Single Mutations in a Minibinder Directed at a GGDEF Domain-Containing Protein

The target was a GGDEF domain-containing protein from Bilophila wadsworthia.

Target sequence: MAHRDLKRRAEHDGLTGLLTRNALVRRLKPVLAGERAFFLGIMDIDDFRGINDTFGHSAGDVVLRRMGAVLQEQLGDADMASRIGGDEFVFVMPGIVGKESAESLLPRICAASFTHEDVPCPISVSIGFAAFPNDGAAFEVLHKEAGKALYHAKRQGKRQCAFYGELPEHCPAP

Starting binder sequence: SQQDPDELIYMLAFIGPYRISEEAEEIIERGWKLLANPNPDPAKVRELERIAFDFIRDNQAAFEAAIAAQ

Every structure and every effect on binding reported here came from computation, not experiment.

1. The first mutation, Gln60 to Phe in binder helix 3, was computed to be unfavorable. The glutamine had only grazed target Val119 and Pro120. The phenylalanine could not be placed reliably, so the cause was unclear, and the starting design remained the template, the best design so far.

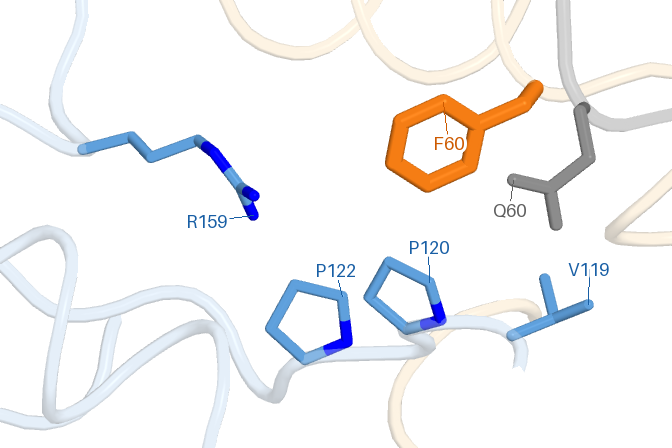
Gln60 to Phe near target Val119 and Pro120, with the old side chain gray, the new one orange and target residues blue. Only one of the repeated predictions is pictured each time, with dashes for its possible hydrogen bonds; the description keeps to bonds found in a majority of the models.

2. Ala61 to Glu, also in helix 3, left predicted binding essentially unchanged and was not kept. Neither side chain made steady contact with the target. Elsewhere, binder Glu7 traded packing against target Phe114 for a salt bridge with Arg66, and binder Tyr10 reached target Met67 and Ser113, without net benefit.

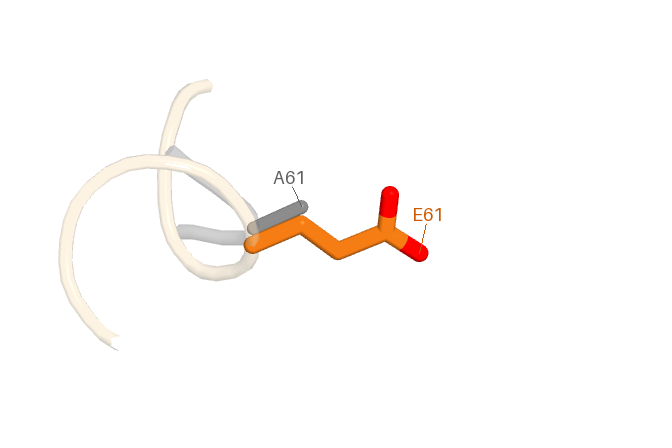
Ala61 to Glu, with no target residue near enough to be drawn.

3. With Ile56 to Met in helix 3, the design was predicted to bind more weakly, and the template stood. Isoleucine had rested against target Cys121, whereas the position of methionine was uncertain. A compact, branched side chain may have held this contact better than a flexible one.

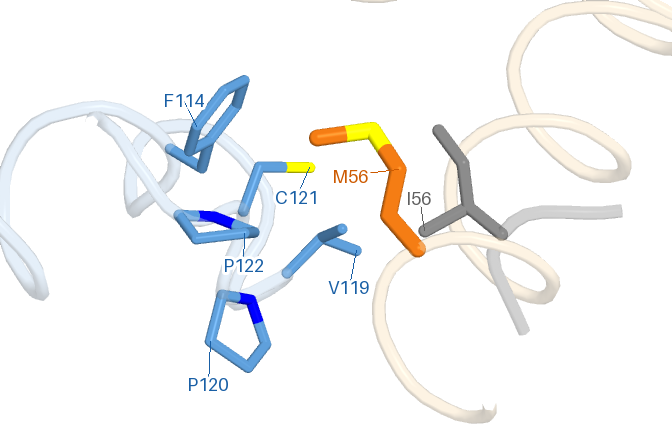
Ile56 to Met beside target Val119, Pro120 and Cys121.

4. Trp32 to Arg in helix 2 was expected to enhance affinity greatly, and this variant became the template. Tryptophan had lain against target Thr54 and Phe55. Arginine retained only the Thr54 contact, while binder Leu35 now met Phe55. Removing the bulky indole may have let helix 2 settle better against the target helix.

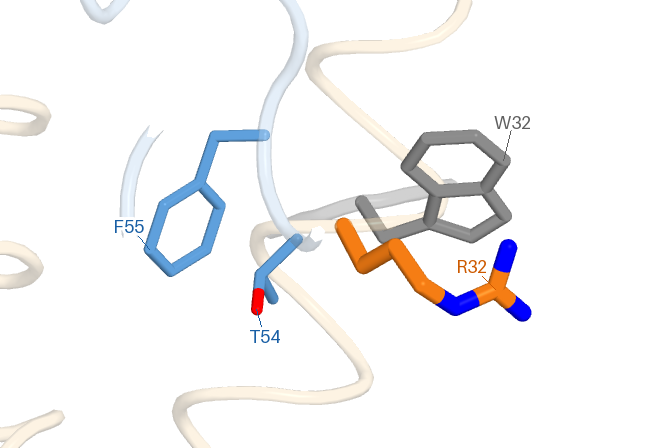
Trp32 to Arg beside target Thr54 and Phe55.

5. Pro17 to Gln in helix 1 came out ahead in the prediction and was carried forward. Proline had scarcely reached target Asp47. Glutamine hydrogen-bonded to the backbone of target Asp46 and Ser124 and packed against Ile123 and Ser124, while binder Gln60 gained contact with target Val119. The benefit plausibly came from an amide able to pair with exposed backbone groups, which proline's ring cannot do.

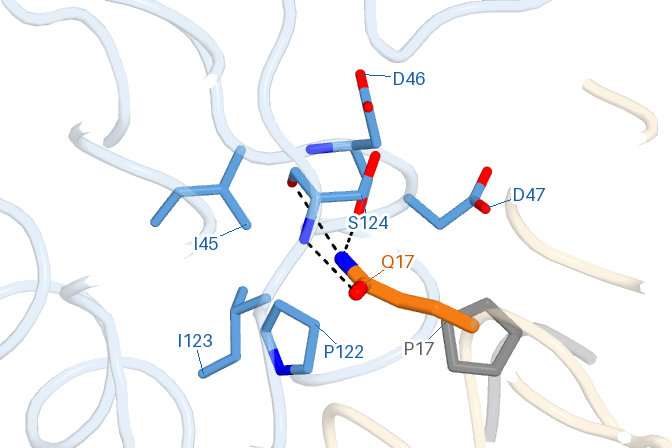
Pro17 to Gln among target Asp46, Asp47, Ile123 and Ser124.

6. Glu7 to Leu in helix 1 was computed to be neutral and was set aside. Glutamate had touched target Phe114 and hydrogen-bonded to His116. Leucine packed against both but could not form the bond, and binder Met11 lost contact with Phe114. The new nonpolar contact may have roughly offset these losses.

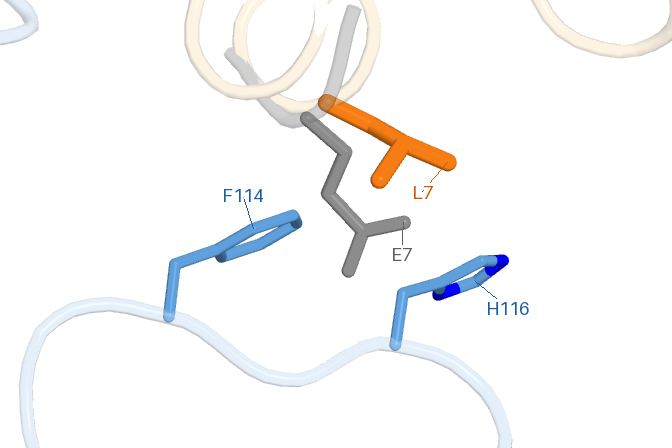
Glu7 to Leu beside target Phe114 and His116.

7. The next step, Ile28 to Phe in helix 2, was expected to reduce affinity sharply and was rejected. Isoleucine had contacted target Phe55, and phenylalanine reached Thr54 as well. The wider contact did not explain the loss, although the ring may have been too bulky for the space between the helices.

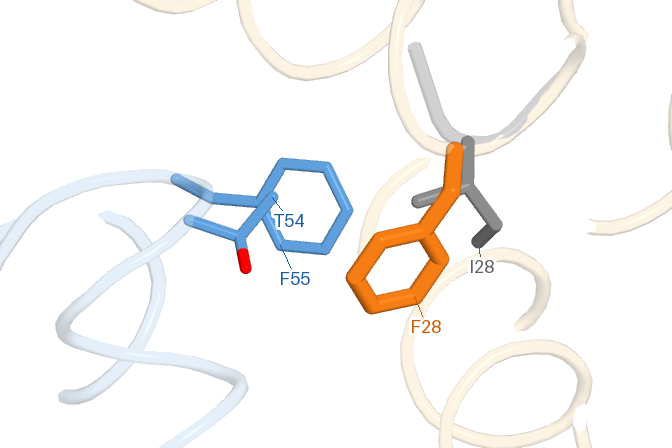
Ile28 to Phe next to target Thr54 and Phe55.

8. Phe14 to Leu in helix 1 came out behind the template in the prediction and was dropped. Leucine preserved the contacts with target Cys121 and Pro122, but binder Gln60 lost its contact with target Val119. Aromatic rings often stack well on proline, and leucine perhaps covered this loop less closely.

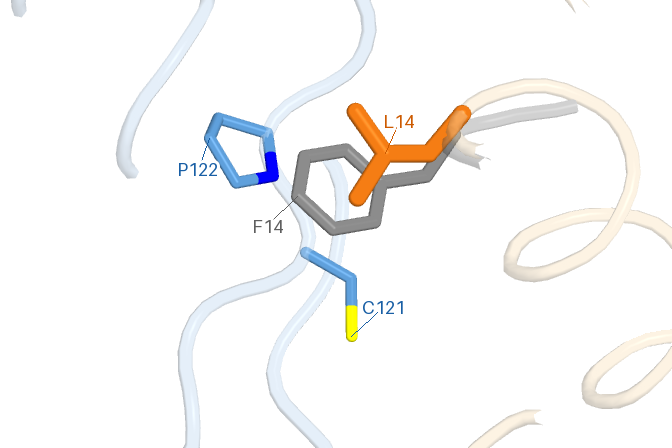
Phe14 to Leu against target Cys121 and Pro122.

9. At the same position, Phe14 to Ile was computed to be strongly unfavorable, so phenylalanine stayed. Isoleucine touched target Phe114 and Ile123 in addition to Cys121 and Pro122. Binder Tyr10 exchanged target Val62 for Val63, Ser113 and Ile123, and binder Gln60 again lost target Val119. Branching close to the backbone may have disturbed neighboring packing, compounding the loss of the ring.

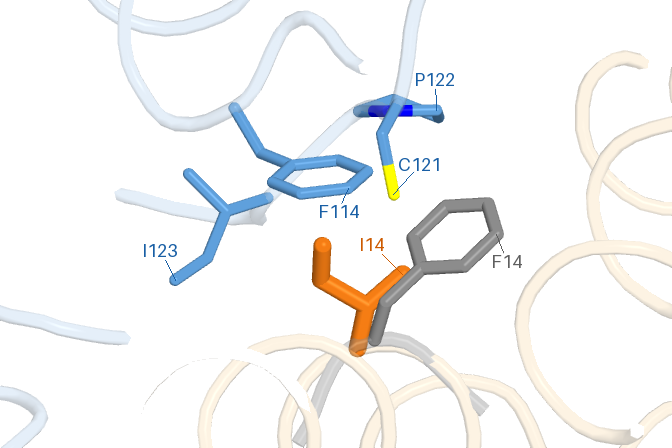
Phe14 to Ile among target Phe114, Cys121, Pro122 and Ile123.

10. Glu7 to Asp came out level in the prediction, leaving the template as it was. The shorter acid kept both the packing against target Phe114 and the hydrogen bond to His116, and also packed against that histidine. Either chain length apparently brought the carboxylate within reach.

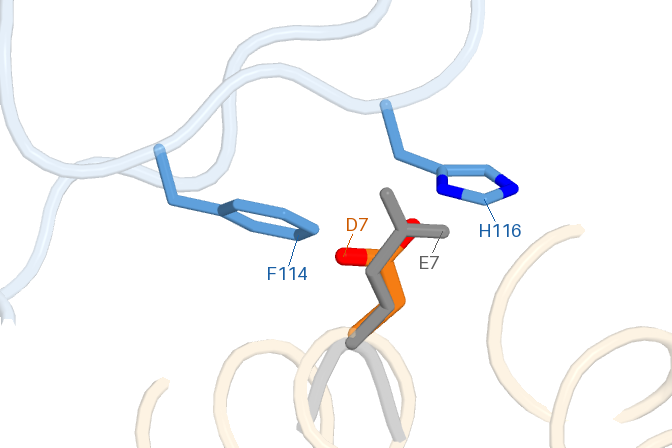
Glu7 to Asp beside target Phe114 and His116.

11. A variant carrying Gly31 to Phe in helix 2 was predicted to bind more weakly and was discarded. Glycine had only brushed target Phe55, whereas the new ring packed against it. As at position 28, added bulk may have hindered the close approach of helix 2.

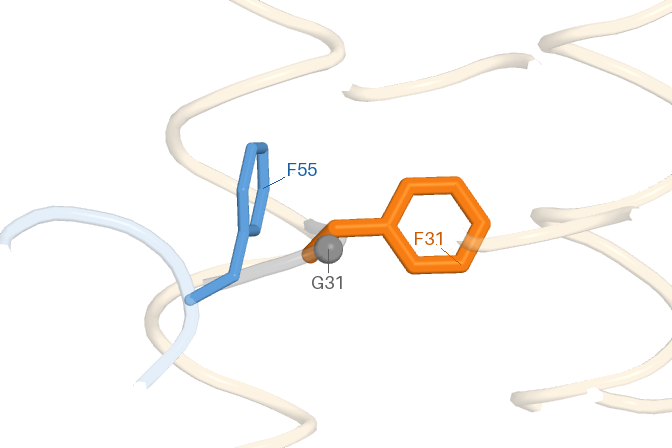
Gly31 to Phe next to target Phe55.

12. Gly16 to Phe in helix 1 gave a design predicted to bind more tightly, which became the template. Glycine had made no steady target contact, but phenylalanine lay against target Asp47, Gly50, Ile51, Thr54 and Phe55. The ring probably filled vacant space over the target helix, where Gly50, lacking a side chain, would leave room.

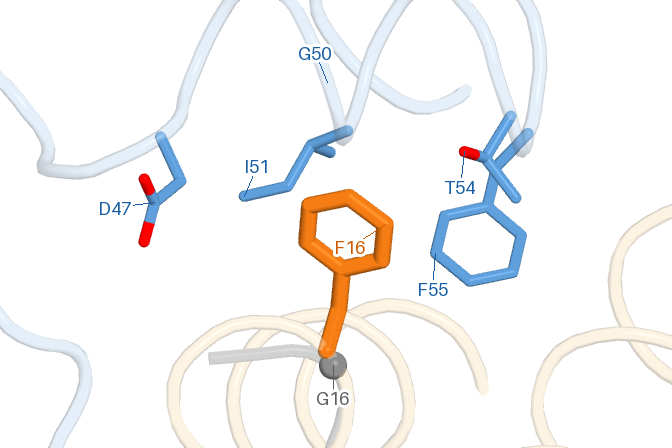
Gly16 to Phe among target Asp47, Gly50, Ile51, Thr54 and Phe55.

13. Tyr10 to Leu in helix 1 had little expected effect on affinity and was not adopted. Both residues packed against target Val62, Arg66 and Phe114, with leucine touching Val63 instead of Ile123. Binder Glu7, Met11 and Glu49 also gained packing against target His116. Hydrophobic coverage seemed to matter more here than the ring or its hydroxyl.

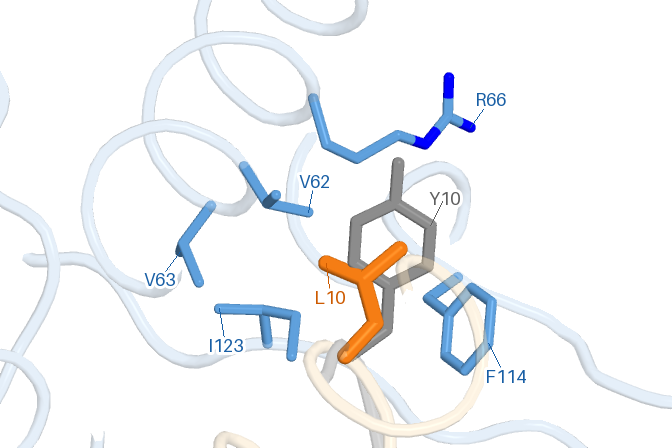
Tyr10 to Leu among target Val62, Val63, Arg66, Phe114 and Ile123.

14. For Asp6 to Glu in helix 1, the computed effect was negligible, and aspartate was retained. Both acids rested against target Val62, and the extra methylene brought no new interaction.

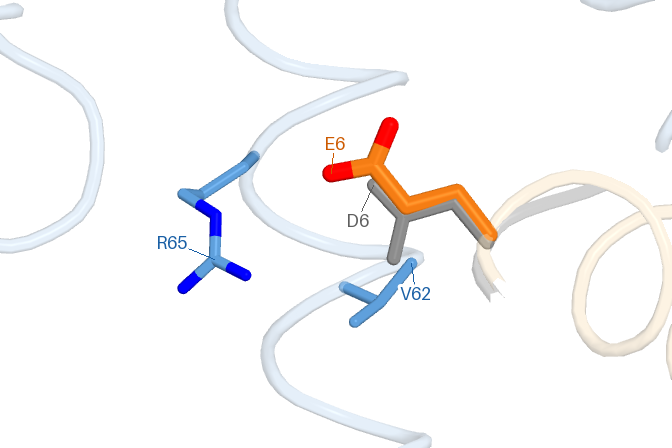
Asp6 to Glu near target Val62 and Arg65.

15. Phe14 to Asp was expected to reduce affinity and was not carried forward. Aspartate still touched target Cys121 and Pro122, but binder Gln60 once more lost target Val119. Since the acid fared better than isoleucine had, the shared penalty more likely reflected the missing ring than polarity alone.

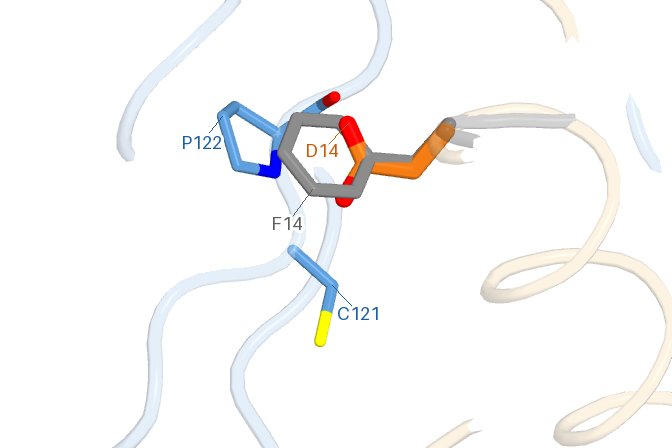
Phe14 to Asp against target Cys121 and Pro122.

16. Glu7 to Asp, repeated on the template that now held Phe16, was again computed to be neutral and was left out. Aspartate preserved the contact with target Phe114 and the hydrogen bond to His116. Both it and binder Met11 gained packing against that histidine, to no evident advantage.

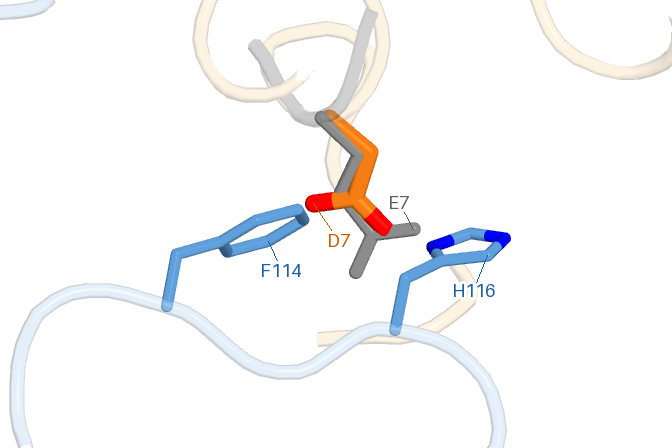
Glu7 to Asp with target Phe114 and His116.

17. Gln70 to His, at the binder's C-terminus, made no appreciable difference to predicted binding and was not kept. Glutamine had packed against target Arg159, while histidine only skimmed Gly157 and Arg159, suggesting that this terminal contact contributed little.

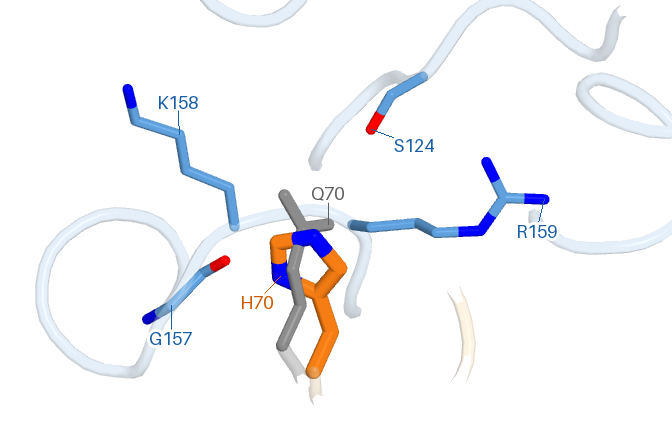
Gln70 to His near target Gly157, Lys158 and Arg159.

The best design overall combined Trp32 to Arg, Pro17 to Gln and Gly16 to Phe. It was predicted to bind far more tightly than the starting design, and its interface was modelled with confidence.

Final binder sequence: SQQDPDELIYMLAFIFQYRISEEAEEIIERGRKLLANPNPDPAKVRELERIAFDFIRDNQAAFEAAIAAQ

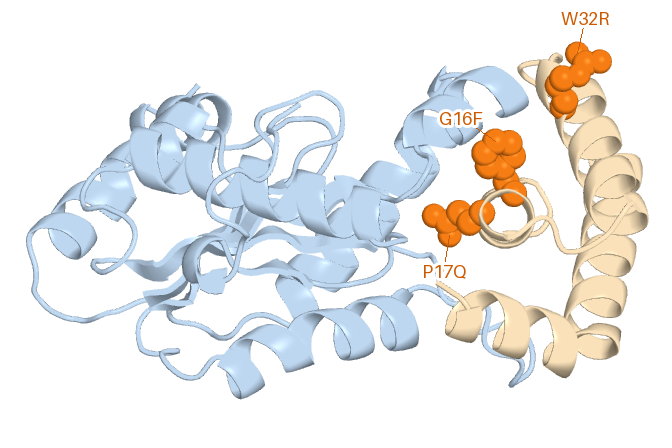
The whole final complex, with the target pale blue, the binder pale orange and side chains that differ from the start shown as orange spheres.

The predictions favored a binder that covered the target's hydrophobic helical surface with well-fitted side chains. Binder Phe16 spanned target Gly50, Ile51, Thr54 and Phe55, while binder Leu12, Ile28 and Leu35 gathered around Phe55, and arginine was much preferred to tryptophan at position 32. Helix 1 also did best with phenylalanine at 14, against target Cys121 and Pro122, and glutamine at 17, hydrogen-bonded to the target backbone. In helix 3, binder Phe53, Ile56, Arg57 and Gln60 lined the target loop from His116 to Cys121, although 53 and 57 were never varied.

Binder positions 6, 7, 10, 61 and 70 tolerated the mutations tried. The predictions disfavored phenylalanine at 28, 31 or 60, methionine at 56, and every tested replacement of Phe14. Additional contacts alone did not ensure a computed gain: added bulk was favored where it appeared to fill open space, and disfavored where helix 2 already lay close to the target.